Mutating a minibinder against a Thermofilum HAD-IIB hydrolase

The binder covers a mostly helical surface of a HAD-IIB family hydrolase from Thermofilum. Helices from near both ends of the target sequence, together with neighboring loops, present a mix of hydrophobic and charged side chains. All complexes here are computed models, and the binding outcomes drawn from them are predictions rather than measurements.

Target sequence: MRAGAPTESYEDCGLLYLLDYDGTLARENEPADPRVLEALSKLKELHGLKIVIVTARPLKDILSFVSRVEIFDALVLELGSTLYFPEKSYVVVFKPAYWDEILSSARERLPAANRGFVLYYVDQDYYEQAQALVSEVAGRYPARLVKVGSRTHAIVPPDLDKKLGVERLLAVSGWRPKAKVAIGDSLSDLPLFEAADIRVAVGNAHPELKERADFVSRSGYGEGVVEGILWSLDTAKEVETGKKNPFTP

Starting binder, 69 residues: MIRVLILRDEERVRIIILHNGRSEELVAPPTTPLSDILDKLRRKYPDFALEVVFQLPDIVIVQRTPKPQ

Predicted complex (target, then binder):
């Protein structure tokens, strides 16, 4: 496990894909389709892409759901409080100095639905107790309770979201992509869209996210991710040359 | 530029054509051979040299060949 210090060496690279997991690469709480993973691996090879998962989930969950994690250049985990780089098998953790105090209190008072390096996951049945803990420590140990799944909340450090997670990834990796492409399905992906130059919604996405997207895949989930990548390969060329700005109203 | 995503399930084959920033979808019976799909694509887009760059039974990616040959 390594500290989250920014690198001082940089790597120019092509397109960086930022993929949400639940509802995007896969259905919520399900393994990624191996056929989709194989297609992603081929597209990465053919076009020199960097592909990253950005998720609230801990490393353990992604390793169990994704049969070929090595095709990803990095994982932004636990909303950006943890980074994982498969090639060298190393982890970077961003934890506030006081965070072990939060974790100790949570372990004593709340059954864990899941646990990461930083995030403490709580089932919906314990929502009120988790909220009480967070409120009780708020003046001394800032924390938030954030919905991260259909039945799950997490106790998270303040100001953490997928946008900060991407910023941390870029700082640690030193990558300087020509363009960043976000692919998501829900309003929890709005920070991911904010971090990117090009925004793709999969076919099953929430209508409000689709309204904010530059492209909406006809296909859902993993097939929609492949479709979005294929579409974005030509659009990213237009953004690179300054011919089209996906953020211009 | 042109890219095609061909998706097959038990109900149909979906042929998603990505051309000039736009997408369109053609549908065929689920048992339609890939060779028939490719022949149709080549007739529809005779100015493009189309090549299969990824192939599994249920997922195929086709794109324009970039070289002058």
């Amino acid at each position: 496990m390594r500290a989250g210090a920014p690198t001082e060496s940089y790597e120019d690279c092509g397109l960086l894909y930022l993929l949400d997991y639940d509802g995007t690469l896969a259905r919520e709480n399900e393994p990624a389709d191996p056929r989709v993973l194989e297609a992603l691996s081929k597209l990465k090879e053919l076009h020199g892409l960097k592909i990253v998962i950005v998720t609230a989930r801990p490393l353990k969950d992604i390793l169990s759901f994704v049969s070929r994690v090595e095709i990803f250049d990095a994982l932004v985990l636990e909303l950006g409080s943890t980074l994982y780089f498969p090639e060298k098998s190393y982890v970077v953790v961003f934890k506030p100095a006081y965070w072990d105090e939060i974790l100790s209190s949570a372990r004593e008072r709340l059954p864990a639905a899941n646990r990461g390096f930083v995030l403490y996951y709580v089932d919906q049945d314990y929502y009120e107790q988790a909220q009480a803990l967070v409120s009780e420590v708020a003046g001394r140990y800032p924390a938030r309770l954030v919905k991260v799944g259909s039945r799950t909340h997490a106790i998270v450090p303040p100001d953490l979201d997928k946008k900060l997670g991407v910023e941390r990834l870029l700082a640690v990796s030193g990558w300087r992509p020509k363009a960043k492409v976000a692919i998501g399905d829900s309003l929890s992906d709005l920070p991911l869209f904010e971090a990117a130059d090009i925004r793709v919604a999969v076919g099953n996405a929430h209508p409000e996210l689709k309204e904010r997207a530059d492209f909406v895949s006809r296909s859902g989930y993993g097939e929609g991710v492949v479709e979005g990548i294929l579409w974005s390969l030509d659009t990213a060329k237009e953004v690179e040359t300054g011919k089209k700005n996906p953020f211009t109203p | 530029m042109i890219r095609v995503l061909i998706l097959r399930d038990e109900e149909r084959v979906r042929i998603i054509i990505l051309h000039n920033g736009r997408s369109e979808e053609l549908v065929a019976p689920p048992t339609t051979p890939l060779s028939d799909i490719l022949d149709k694509l080549r007739r529809k887009y005779p100015d493009f040299a189309l090549e299969v760059v990824f192939q599994l039974p249920d997922i195929v990616i086709v794109q324009r060949t970039p070289k002058p040959q």

The binder meets this surface mainly through five strands. Its Leu5, Leu18 and Ile61 all rest on target Leu230, while its Arg3 and Asp58 form salt bridges with target Asp234 and Arg35, respectively. Each round mutates the reference, meaning the best design so far, and is compared with it. The starting binder is the first reference.

Round 1 tries I59H, and predicted affinity falls sharply. Binder Ile59, on strand 5, lies against target Arg35, whereas the histidine variant cannot be placed reliably. An aliphatic side chain may suit the hydrocarbon stem of that arginine better than a polar ring does.

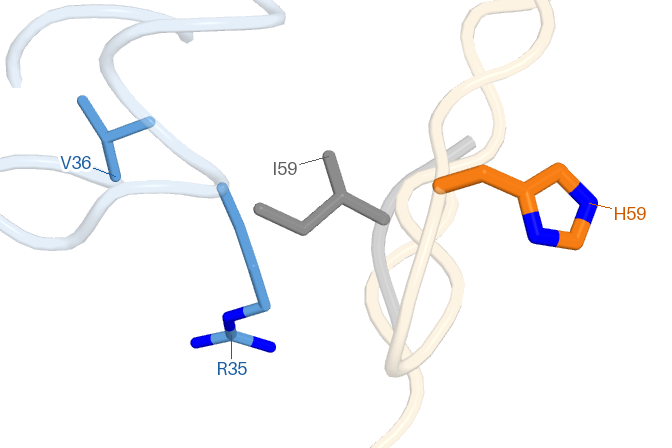
I59H laid onto the reference pose near target Arg35 and Val36, with the old side chain gray, the new one orange and target residues blue. Throughout, dashed lines are the polar contacts of just the one model drawn; the text goes by what most predictions agree on, which may be fewer bonds.

In round 2, K44R raises predicted affinity and is carried forward. Neither lysine nor arginine at this position in the binder's helix keeps hold of the target, so the contacts do not explain the gain.

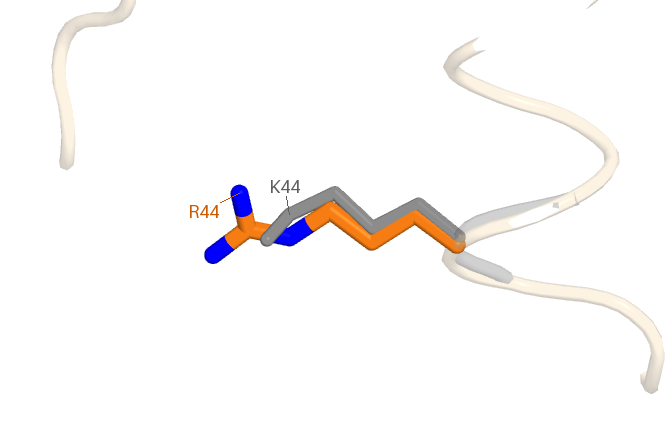
K44R, with no target residue near enough to draw.

Round 3 combines D9N/I16V/I59M, and predicted affinity rises. On binder strand 2, the smaller Val16 keeps target Glu227 but gives up Arg218. Met59 lies against target Arg35 as isoleucine did, and position 9 has no lasting contact either way. Binder Arg3 also loses a close approach to target Lys237, which may ease repulsion. No single mutation can be credited, and all three enter the reference.

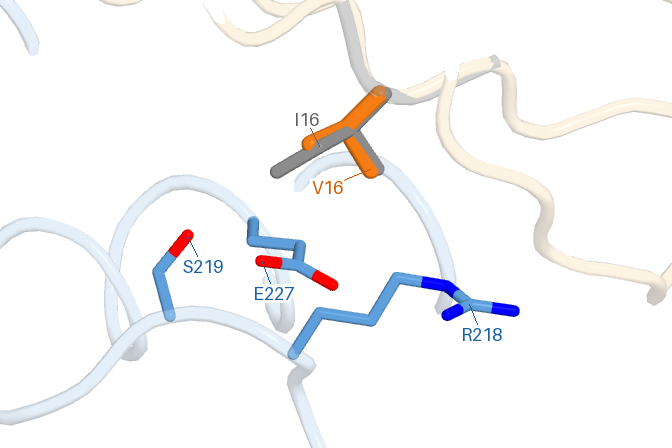
I16V beside target Arg218, Ser219 and Glu227.

With L7P/L18I/E24D in round 4, predicted affinity falls steeply. In the reference, Leu7 meets target Glu223, Leu18 sits on target Phe215, Leu230 and Trp231, and Glu24 grazes target Arg218. The variant has no dependable binding mode. Proline could disrupt strand 1, and isoleucine's branching could fit the hydrophobic patch poorly, but these effects are not separated.

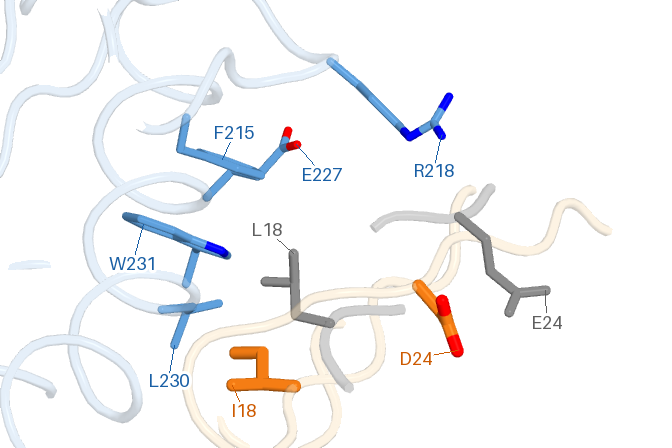
L18I/E24D laid onto the reference pose near target Phe215, Arg218, Leu230 and Trp231.

Round 5 brings R3K/R14F/D58G and a large fall in predicted affinity. The replaced binder residues supply salt bridges to target Asp234 and Arg35 and, through Arg14, a hydrogen bond to target Ser219. The variant's placement is uncertain, perhaps because several polar anchors change together.

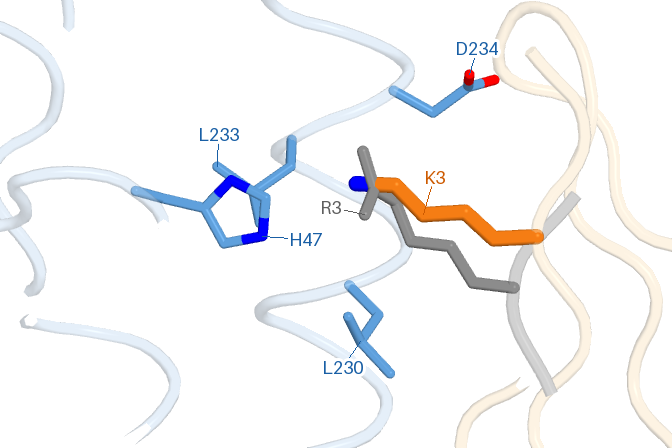
R3K with target His47, Leu230, Leu233 and Asp234.

Round 6 tests R3Y/E24V/D58Y, and predicted affinity again falls heavily. Binder Tyr3 still rests on target Leu230 and Leu233 and adds a hydrogen bond to His47. Tyr58 stays against target Arg35, and Val24 only brushes target Arg218. Neutral tyrosines cannot preserve either salt bridge, a plausible cost, though among other shifts binder Leu18 also leaves target Trp231.

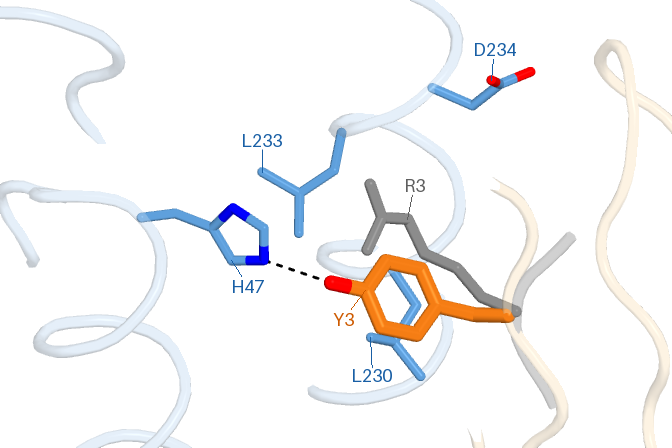
R3Y with target His47, Leu230, Leu233 and Asp234.

L7Y alone, in round 7, sends predicted affinity far below the reference. Binder Leu7 lies against target Glu223, but with tyrosine the model settles on no reliable arrangement. The ring may be a poor shape for this spot.

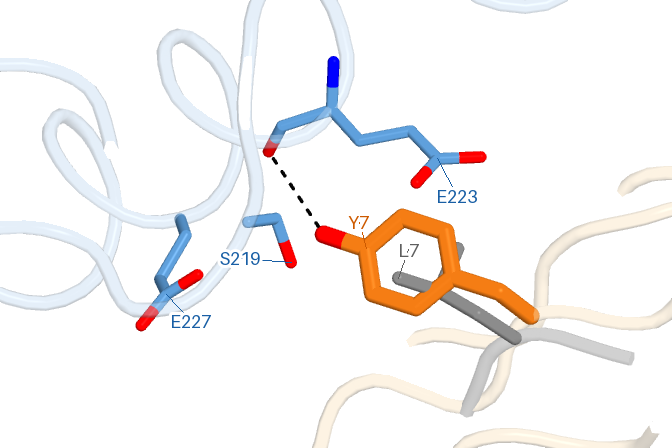
L7Y near target Ser219, Glu223 and Glu227.

Round 8 introduces R3K/E25Y/F54Y, and predicted affinity falls sharply. In the reference, Arg3 pairs with target Asp234, Glu25 leans on target Arg218, and Phe54 covers target Glu38, Ala39 and Lys42. The variant cannot be positioned with confidence, leaving the responsible mutation unknown.

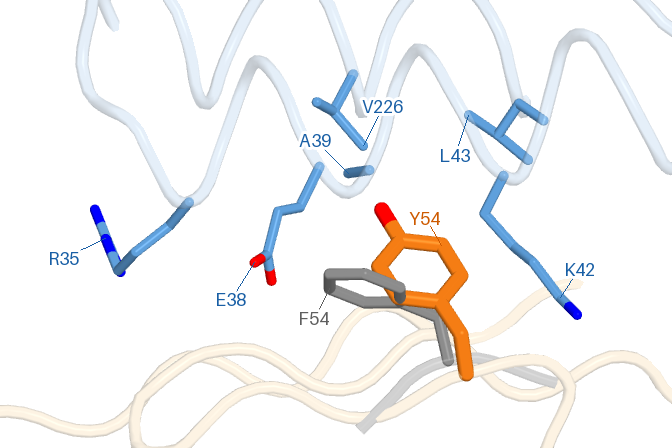
F54Y laid onto the reference pose among target residues including Glu38, Ala39 and Lys42.

For L7M/R14K/F54M in round 9, the fall in predicted affinity is large. The contacts change little: binder Met7 still meets target Glu223, and Lys14 keeps the hydrogen bond to target Ser219. Met54 retains target Ala39 and Lys42 but loses Glu38, which binder Leu56 picks up. Flexible methionines may fit less snugly than the residues they replace, though the contacts hardly account for so large a loss.

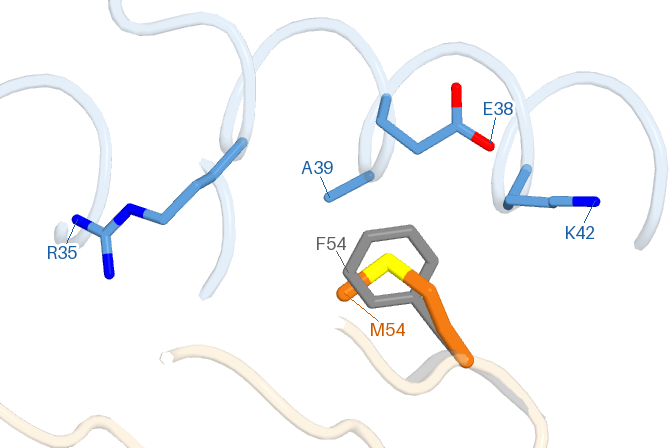
F54M beside target Arg35, Glu38, Ala39 and Lys42.

Round 10 makes M1F/D58V/I61A, and predicted affinity falls steeply. In the reference, Met1 touches target Asp234, Asp58 pairs with target Arg35, and Ile61 spans target Leu43 and Leu230. No trustworthy complex emerges for the variant. Valine removes a charge and alanine removes hydrophobic bulk, and either could matter.

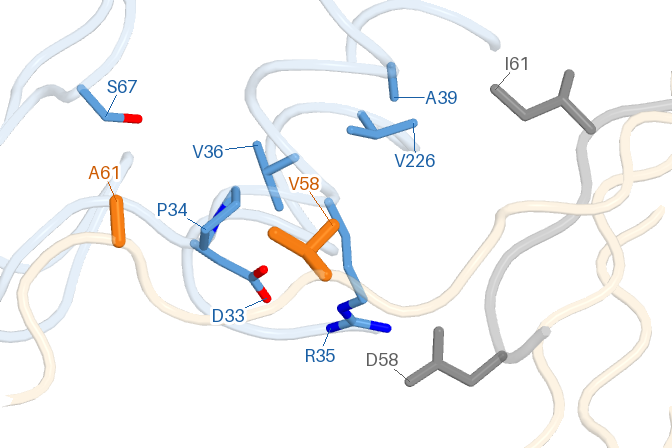
I61A/D58V laid onto the reference pose among target residues including Arg35, Val36, Ala39 and Val226.

In round 11, M1H/G21F/Q63N lowers predicted affinity greatly. The backbone of binder Gly21, in a loop, hydrogen bonds to target Trp231. Phe21 instead reaches target Pro246 and Phe247, while binder His19 and Asn20 take up backbone bonds to Trp231. Binder Leu18 loses target Phe215, His1 only skims target Asp234, and position 63 loses its faint contact with target His47. The cause cannot be picked out of this rearrangement.

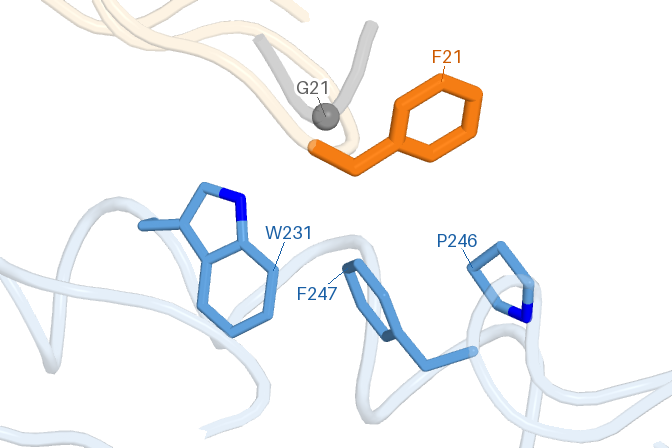
G21F with target Trp231, Pro246 and Phe247.

Round 12 tests L7Q, and predicted affinity falls sharply. Leucine's contact with target Glu223 gives way to a binder with no reliable placement. Glutamine could in principle hydrogen bond to glutamate, so the result suggests that leucine's shape and nonpolar surface count for more.

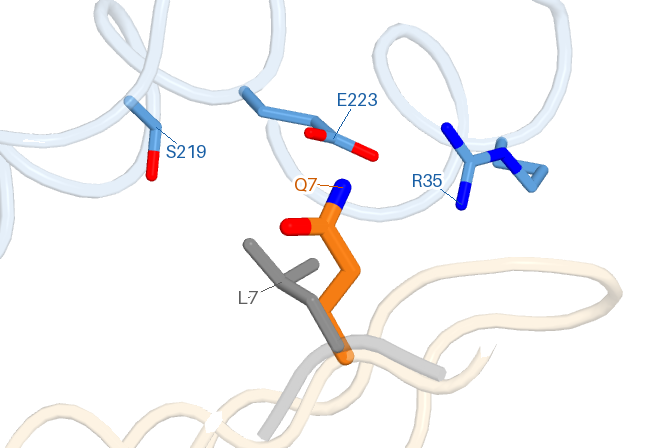
L7Q laid onto the reference pose near target Arg35, Ser219 and Glu223.

V16F/T31N/Q63M, in round 13, produces a steep fall in predicted affinity. In the reference, Val16 sits against target Glu227, Thr31 has no lasting contact, and Gln63 just reaches target His47. How the variant would bind is unclear. Crowding by phenylalanine is possible, but it is not tested alone.

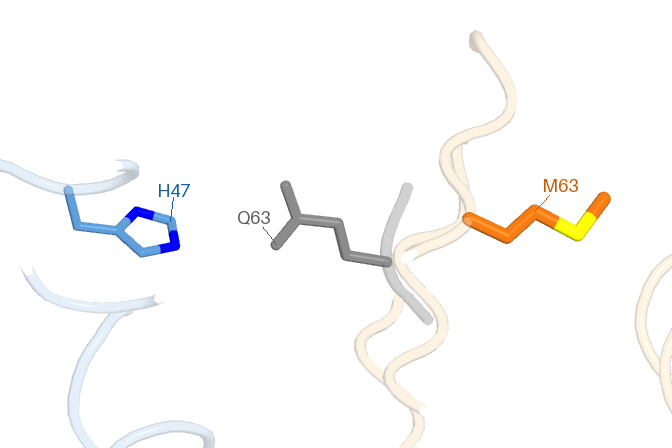
Q63M laid onto the reference pose beside target His47.

Round 14 tries R64M, and predicted affinity rises, so Met64 joins the reference. Neither residue at this strand 5 position engages the target steadily, and binder Met1 loses its contact with target Asp234. Nothing in these contacts accounts for the gain.

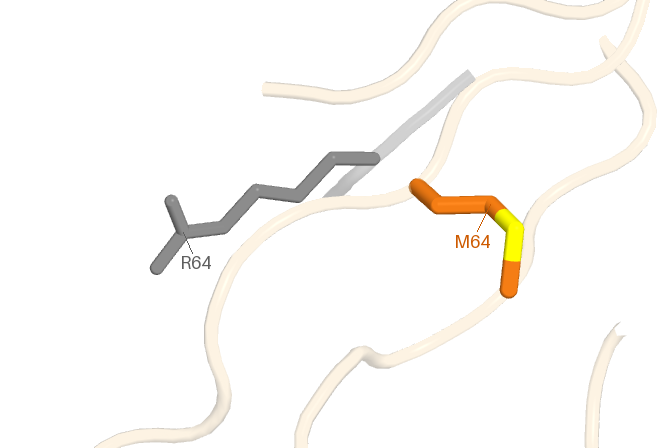
R64M, with no target residue within drawing distance.

With E25R in round 15, predicted affinity falls. Both residues at this strand 3 position lie against target Arg218, but arginine brings a like charge to it, which may be unfavorable. Binder Arg14 also trades its hold on target Ser219 for a salt bridge with Glu223.

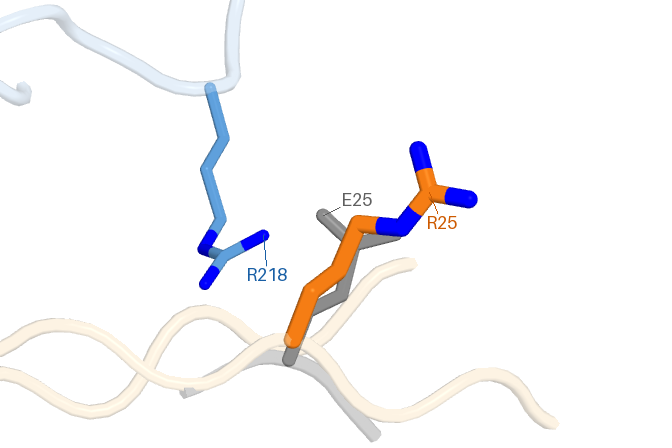
E25R beside target Arg218.

Round 16 makes L7H, and predicted affinity falls by a wide margin. Binder His7 stays against target Glu223 and even adds a hydrogen bond to it. Elsewhere, binder Arg14 fits less closely on target Ser219, and target Arg35 loses both binder Met59 and its backbone hydrogen bond with Asp58. The new bond apparently fails to offset a poorer overall fit.

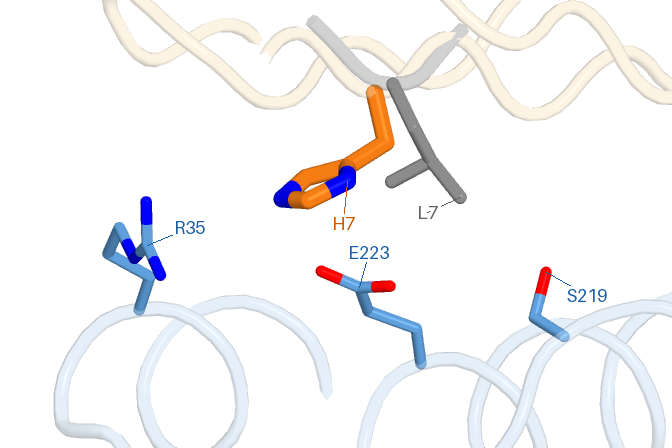
L7H near target Arg35, Ser219 and Glu223.

Round 17 combines R3K/R14I/E25M, and predicted affinity falls. Binder Lys3 keeps target Leu230 and Leu233 but, despite its charge, misses the salt bridge to Asp234. Ile14 loses target Ser219, while Met25 remains on target Arg218. The lost polar links are a likely cost, although their shares are unknown.

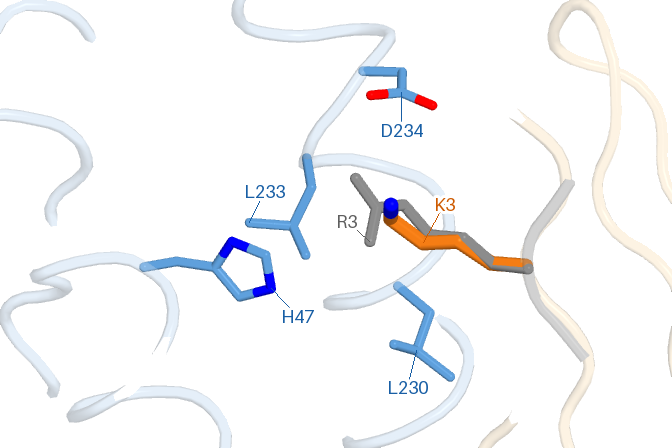
R3K near target His47, Leu230, Leu233 and Asp234.

In round 18, G21P leaves predicted affinity essentially unchanged, and the reference keeps glycine. Binder Pro21 exchanges the backbone hydrogen bond to target Trp231 for contact with Phe247, and binder Leu18 loses target Phe215. Those interactions therefore seem dispensable or replaceable.

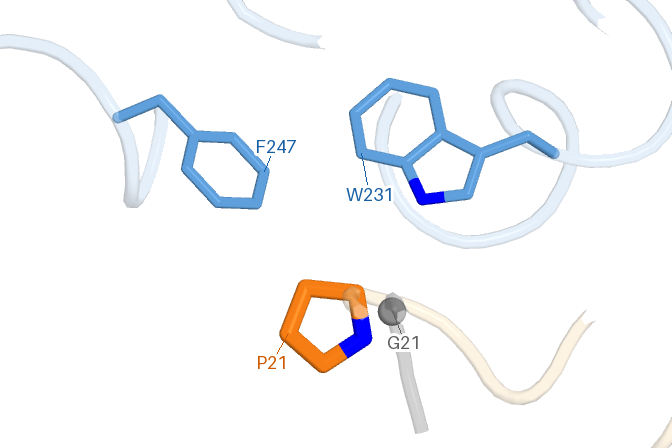
G21P with target Trp231 and Phe247.

The best design is the reference from round 14, carrying D9N/I16V/K44R/I59M/R64M. Its predicted affinity is far above that of the starting binder, and its interface is modeled with confidence.

Final sequence: MIRVLILRNEERVRIVILHNGRSEELVAPPTTPLSDILDKLRRRYPDFALEVVFQLPDMVIVQMTPKPQ

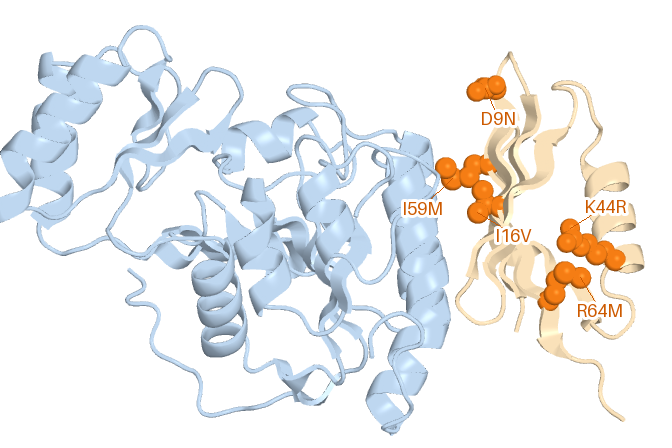
The whole final complex, with the target pale blue, the binder pale orange and side chains that differ from the start as orange spheres.

For this target, the predictions favor a nonpolar strand surface supported by complementary charges. In the best design, binder Leu5, Leu18, Val53, Phe54 and Ile61 cover the target helices, though none is tested alone. The clearest preference is for leucine at binder position 7, against target Glu223, where tyrosine, glutamine and histidine each lower predicted affinity sharply. Position 59 accommodates isoleucine or methionine against target Arg35, position 16 valine or isoleucine against target Glu227, and position 21 glycine or proline.

Among polar contacts, the predictions favor keeping binder Arg3 with target Asp234, Asp58 with target Arg35 and Arg14 with target Ser219, on evidence from combined mutations. They also favor binder Arg44 and Met64, for reasons the contacts do not reveal. They disfavor histidine at position 59, arginine at position 25 beside target Arg218, and trading the fit of Leu7 for an extra hydrogen bond.